Biochemist: The target is a bacterial DUF488 domain-containing protein. What is its site like?

Structural biologist: It spans helices, strands and loops, with aromatic side chains among mostly basic ones. Every structure and outcome here is a computed prediction, untested by experiment.

Biochemist: The target sequence is MKRTVYTIGSSTRSPKEFLQILKHYGVRCLIDVRRFPTSKIEHFRQERFKQILDAEGIKYIFLGTELGGYRKGGYETYMKKDDYLKGIDKLEKVAEGTASAIMCAERFPWRCHRRFISQTLKEKKWQVIHIIEKDKTWEGKVY

The starting minibinder, our first template, is MVEELIELIRNMNPEEFKEFKEGVREFIKSTGLSEETKEKYEGKLVDIASQLFWFLHYQKDMGISIEAQFKDLSKIAREFLEAKAELEKLIKNQ

What does the binder edit Lys21Val do?

Structural biologist: Lys21, in helix 2, forms a salt bridge with the target's Glu76. Predicted affinity is about the same, so the template stays. Valine makes no lasting contact, suggesting the bridge adds little in this design.

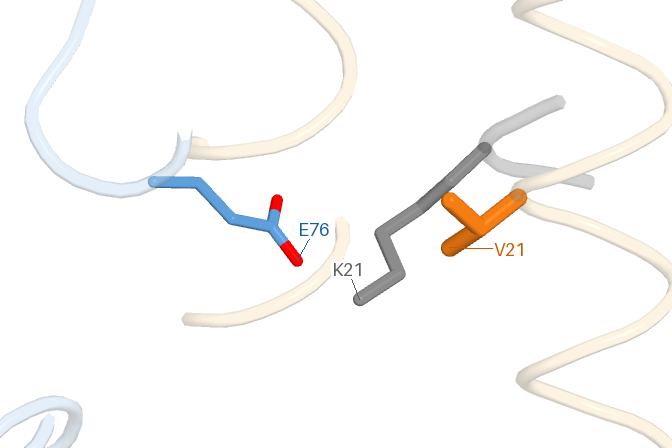
Lys21Val near Glu76, with the old side chain gray, the new one orange and target residues blue. Only one of the repeated predictions is pictured each time, with dashes for its possible hydrogen bonds; the text counts only contacts that most of the models share.

Biochemist: What about Phe55Leu, in helix 3?

Structural biologist: Phe55 rests against the target's Trp110. Predicted binding is weaker, and the binder cannot be placed reliably. The phenyl ring may fit that indole in a way leucine cannot.

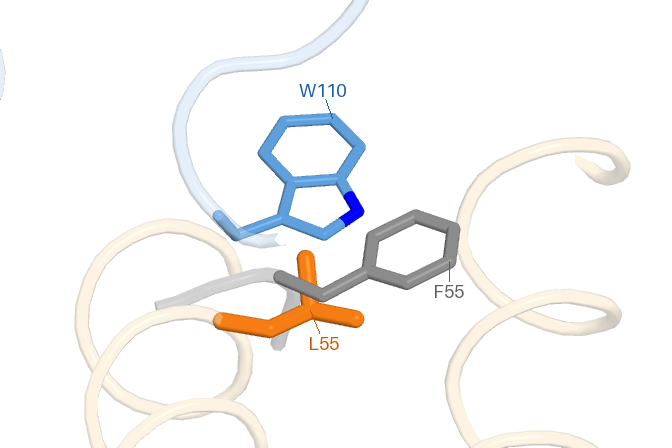
Phe55Leu beside target Trp110.

Biochemist: And Glu39Asp, Val46Pro and Ser50Asp together?

Structural biologist: All are in helix 3. Glu39 lies against target Gly73, Val46 grazes target Glu76, and Ser50 hydrogen-bonds to target Arg115. Computed binding goes up, making this the template. Asp39 only brushes Gly73 and Pro46 has no stable partner, while Asp50 forms a salt bridge with Arg115 and meets target Phe116. That charge pairing may help, but no edit is isolated here.

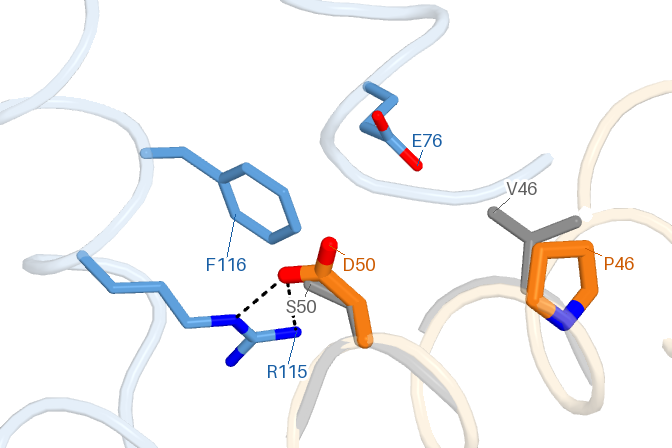
Ser50Asp and Val46Pro with target Glu76, Arg115 and Phe116.

Biochemist: How does Asp61Trp fare?

Structural biologist: Asp61, in helix 3, touches and hydrogen-bonds to target Trp138. Predicted affinity is far lower, with no trustworthy placement. Losing the carboxylate probably costs that bond.

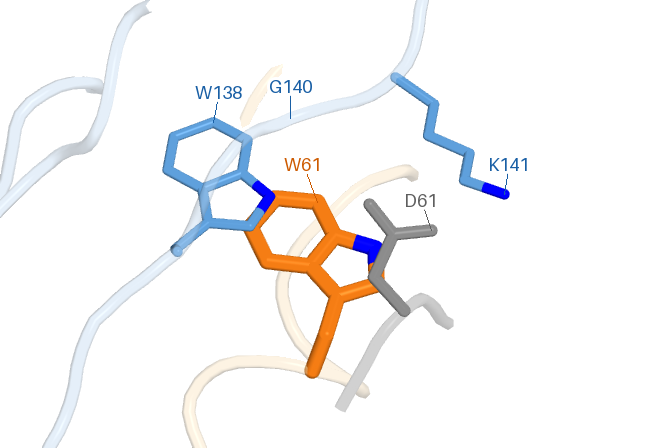
Asp61Trp with target Trp138, Gly140 and Lys141.

Biochemist: What does Asp39Glu do?

Structural biologist: Asp39 only skims target Gly73. The predicted effect is positive, and this becomes the template. The restored glutamate meets Gly73 and forms a salt bridge with target Lys72, probably thanks to its extra methylene. So the earlier gain likely came from Pro46, Asp50 or both.

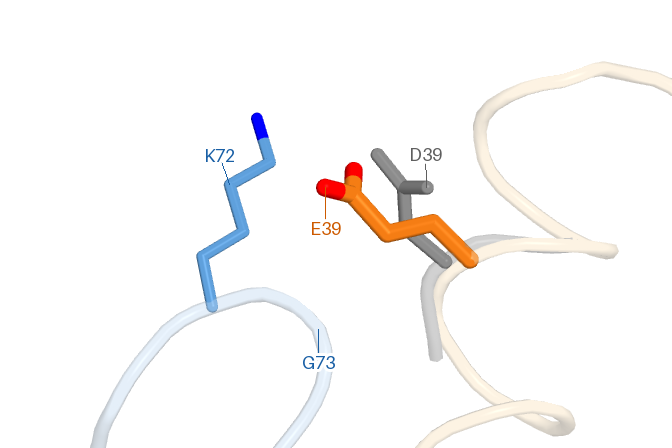
Asp39Glu with target Lys72 and Gly73.

Biochemist: How about Asp50Tyr, Phe53Lys and Tyr58Val, along helix 3?

Structural biologist: On the target, Asp50 engages Arg115 and Phe116, Phe53 touches Tyr143, and Tyr58 lies against Trp110 and Trp138. Predicted binding is much weaker, and the arrangement is uncertain. An acid and both original rings disappear together, so the blame cannot be divided.

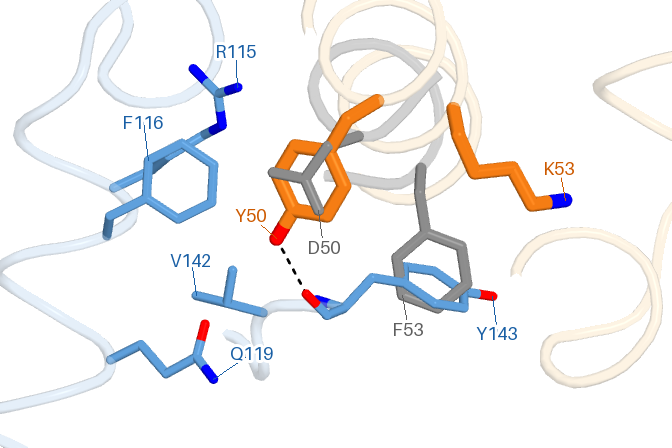
Asp50Tyr and Phe53Lys with target Arg115, Phe116, Gln119 and Tyr143.

Biochemist: And Pro14Asp with Glu39Gln and Trp54Asp?

Structural biologist: Pro14, in helix 2, touches target Val142, and Glu39 pairs with target Lys72. Trp54, in helix 3, nestles among the target's Trp110, Arg115, Gln119, His130, Trp138 and Tyr143. Computed binding goes down sharply. Asp14 grazes target Lys141, Gln39 loses its partners, and Asp54 keeps only Trp110 and a hydrogen bond to Tyr143. The bridges to target Glu76 also vanish. Removing the indole is a plausible cause, though not an isolated one.

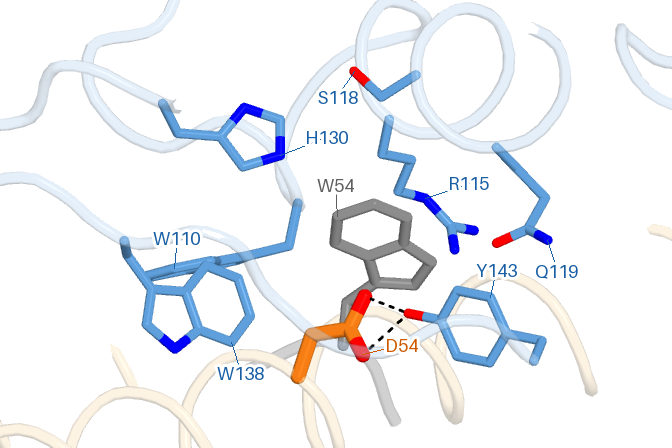
Trp54Asp with target Trp110, Arg115, Gln119, His130, Trp138 and Tyr143.

Biochemist: What of Glu39Tyr, Phe53Ile and Glu79Lys?

Structural biologist: Glu39 pairs with target Lys72, Phe53 meets target Tyr143, and Glu79, in helix 4, pairs with target Arg111. Predicted affinity is much lower. Tyr39 retains only target Gly73, and the other two make no lasting contact. Stripping acids from opposite a basic surface probably contributes.

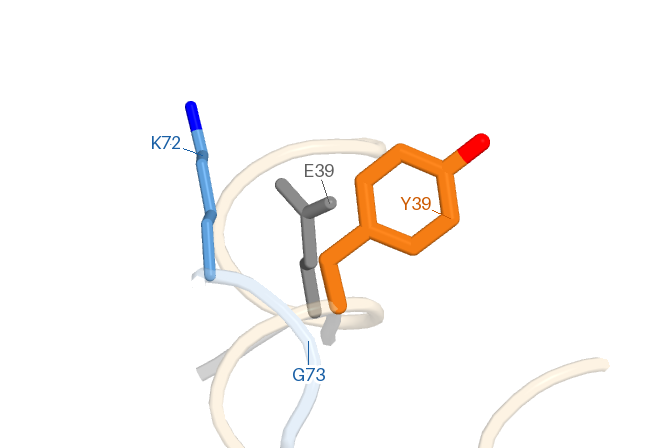
Glu39Tyr with target Lys72 and Gly73.

Biochemist: What happens with Gln51Ala?

Structural biologist: Gln51, in helix 3, lies against target Trp110 and hydrogen-bonds to target Arg111. The predicted effect is strongly negative. Alanine just brushes Trp110 and target Arg115, so glutamine's reach and amide both seem useful.

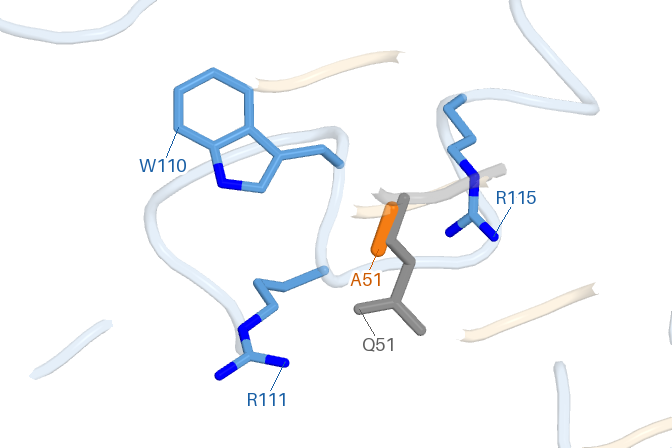
Gln51Ala with target Trp110, Arg111 and Arg115.

Biochemist: And Lys21Tyr, Arg25His and Asp47Gln?

Structural biologist: Lys21 and Arg25, in helix 2, form salt bridges with target Glu76. Asp47, in helix 3, has a salt bridge and a backbone hydrogen bond with target Arg115. Predicted binding is far weaker. Tyr21 hydrogen-bonds to Glu76, His25 hardly reaches it, and Gln47 keeps the backbone bond and meets target Phe116. Binder Glu79 also loses target Arg111. Neutral contacts apparently cannot replace these charge pairs collectively.

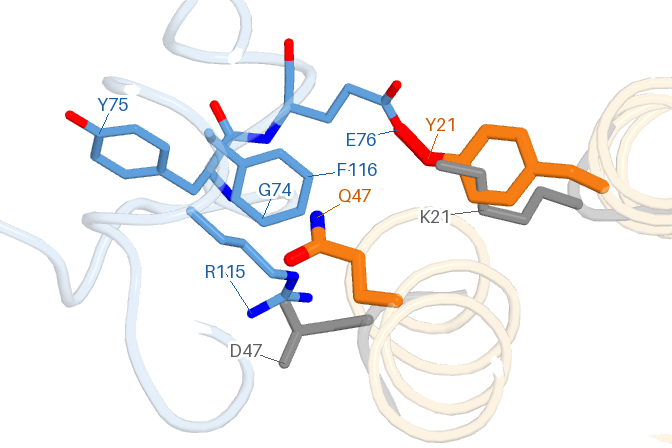
Asp47Gln and Lys21Tyr with target Glu76, Arg115 and Phe116.

Biochemist: How does Ile76Trp turn out?

Structural biologist: The binder's Ile76, in helix 4, leans on target Arg111. Computed binding goes down a long way. Tryptophan still touches Arg111, but binder Gln51 loses its hold on that residue and on target Trp110. The bulky ring may disturb its neighbors.

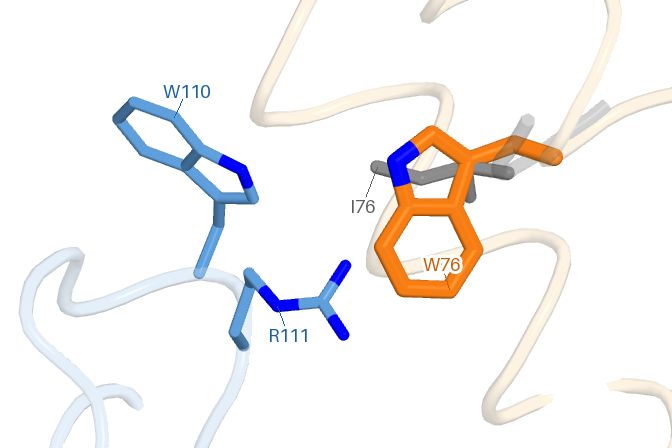
Ile76Trp with target Trp110 and Arg111.

Biochemist: What about Tyr58Asp?

Structural biologist: Tyr58 contacts the target's Trp110 and Trp138. Predicted affinity is far lower. Asp58 keeps Trp138, meets target Gly140 and hydrogen-bonds to the backbone of target Lys141, but leaves Trp110. A small acid seems a poor substitute for a ring here.

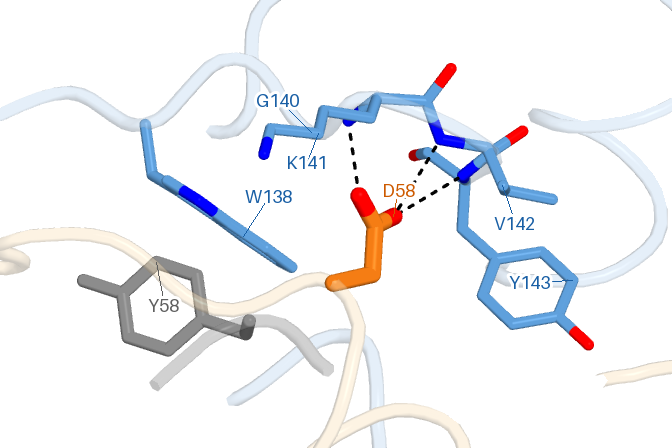
Tyr58Asp with target Trp138, Gly140 and Lys141, the old binder laid onto the new pose.

Biochemist: And Lys21Glu?

Structural biologist: Lys21 pairs with target Glu76. The predicted effect is negative. Glu21 puts like charges together, and binder Asp50 loses close packing with target Arg115 and Phe116. Repulsion may contribute.

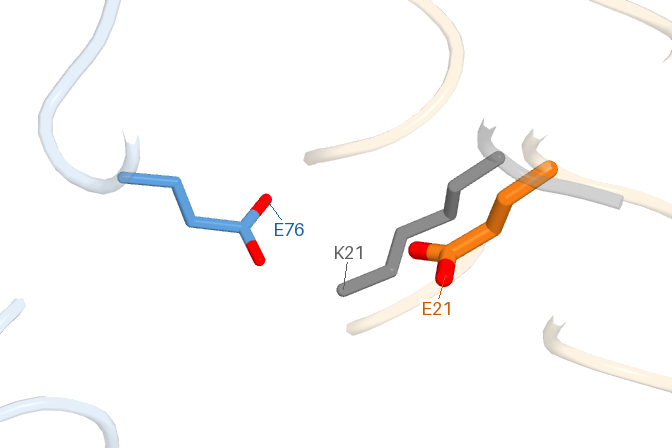
Lys21Glu near target Glu76.

Biochemist: What does Tyr58Ile do?

Structural biologist: Tyr58 again starts against target Trp110 and Trp138. Predicted binding is weaker. Isoleucine keeps both and adds target Tyr143, while binder Phe53 loses Tyr143. Hydrophobicity seems to serve better than aspartate's charge, yet less well than an aromatic face.

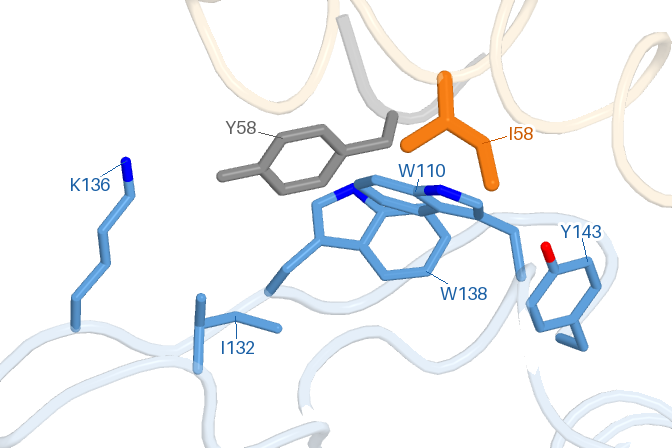
Tyr58Ile with target Trp110, Trp138 and Tyr143.

Biochemist: How about Lys21Met?

Structural biologist: This replaces the lysine paired with target Glu76. Computed binding goes down. Methionine finds no stable partner, and binder Asp50 packs less closely. Valine also lost the bridge, at no evident cost in an earlier template, so the contacts don't fully explain this.

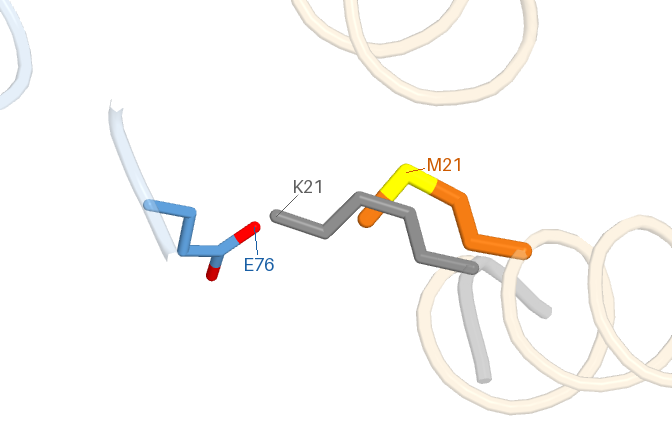
Lys21Met near target Glu76.

Biochemist: And His57Asn?

Structural biologist: His57, in helix 3, makes only glancing contact with target Trp138 and Val142. Predicted affinity is higher, and this variant becomes the template. Asn57 settles against target Tyr143, while binder Asp61 gains packing with Trp138 and a salt bridge to target Lys141, although binder Met62 leaves Trp138. The smaller side chain may let this loop fit better.

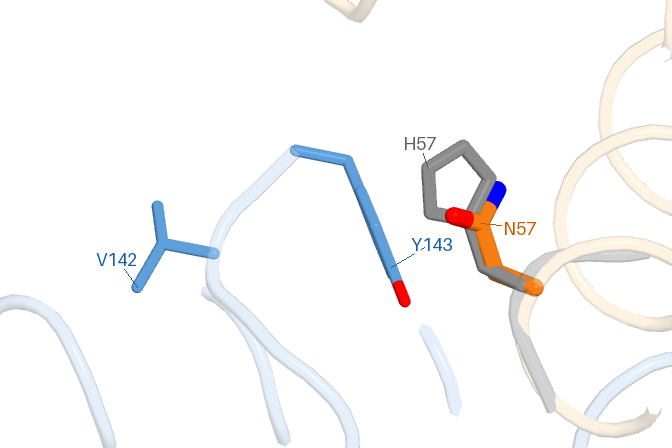
His57Asn with target Val142 and Tyr143.

Biochemist: What of Asp47Asn, Phe55Lys and Glu79Phe?

Structural biologist: Asp47 and Glu79 pair with the target's Arg115 and Arg111, respectively, and Phe55 touches target Trp110. The predicted effect is strongly negative. The binder shifts, with Asn47 hydrogen-bonding to Arg115, Lys55 against Trp110 and Phe79 unpartnered. Each edit makes the binder more positive, which probably suits these arginines poorly.

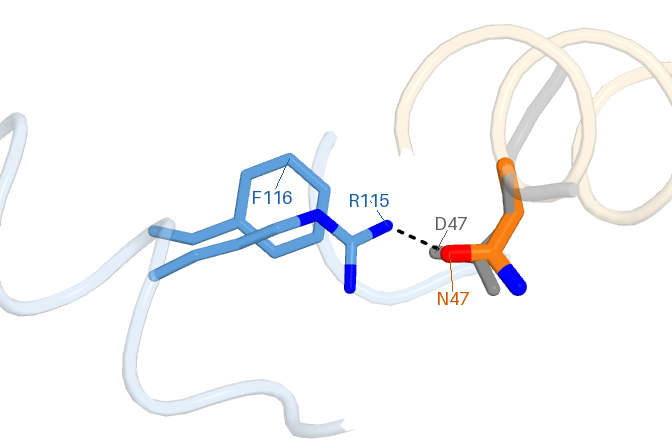
Asp47Asn with target Arg115 and Phe116.

Biochemist: How does Phe55Trp fare?

Structural biologist: Phe55 sits against target Trp110. Predicted binding is much weaker. Tryptophan keeps that contact, but binder Asn57 loses target Tyr143 and binder Asp61 loses target Lys141. Since leucine also fared worse, the spot seems to favor phenylalanine's particular shape.

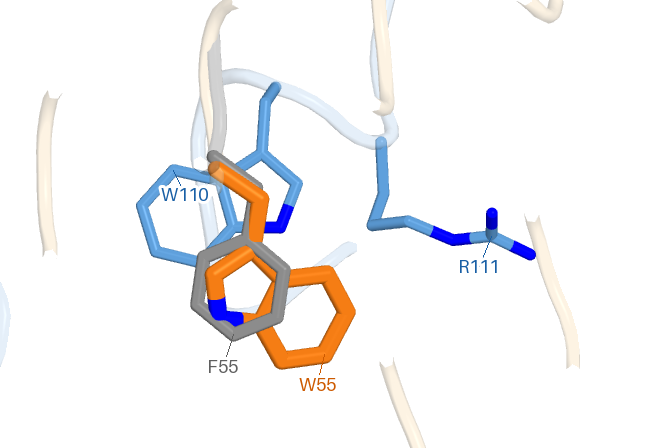
Phe55Trp with target Trp110 and Arg111.

Biochemist: And Asp61Val?

Structural biologist: Asp61 hydrogen-bonds to target Trp138 and pairs with target Lys141. Computed binding goes down steeply. Valine touches both, plus target Tyr143, but makes neither polar bond. As with tryptophan here, the missing carboxylate is the likely reason.

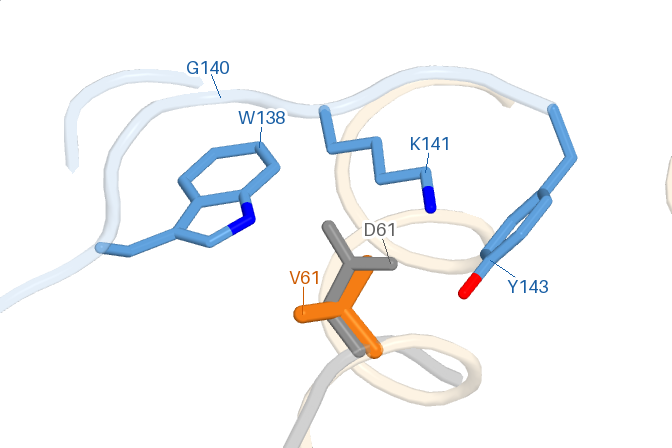
Asp61Val with target Trp138, Lys141 and Tyr143.

Biochemist: Which design is best overall?

Structural biologist: The template carrying Val46Pro, Ser50Asp and His57Asn. Its predicted affinity is far higher than the start's, and its interface is modelled with confidence.

Its sequence is MVEELIELIRNMNPEEFKEFKEGVREFIKSTGLSEETKEKYEGKLPDIADQLFWFLNYQKDMGISIEAQFKDLSKIAREFLEAKAELEKLIKNQ

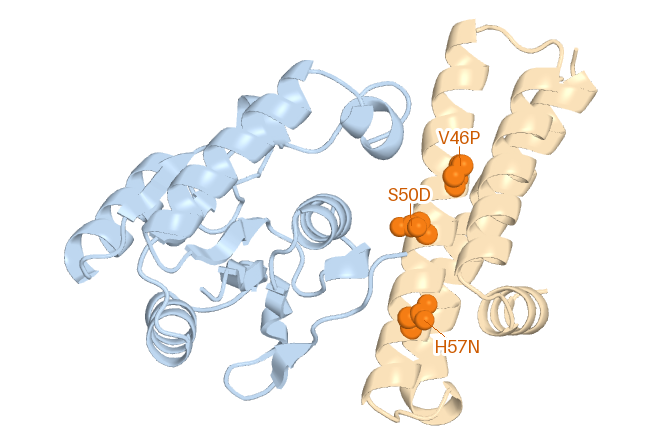
The final complex, target pale blue and binder pale orange, with side chains that differ from the start as orange spheres.

Biochemist: So what does this target want from a binder?

Structural biologist: The predictions favor an aromatic face on helix 3, with Trp54, Phe55 and Tyr58 against the target's Trp110, and Trp54 and Tyr58 also reaching its Trp138. Gln51 supplies an amide for target Arg111, compact Ile76 leans on that arginine, and small, polar Asn57 suits target Tyr143.

Around this core they favor acids: Asp61 for target Trp138 and Lys141, long Glu39 near target Lys72, Asp47 and Asp50 for target Arg115, and Glu79 for target Arg111. The evidence for Asp47, Asp50, Glu79 and Trp54 comes only from combined edits. Lys21 and Arg25 complement target Glu76, though Lys21 is not always needed.

Avoid extra bulk at binder positions 55 and 76, shortening Gln51, losing the ring at 55 or 58, an acid at 21, and hydrophobic replacements for Asp61.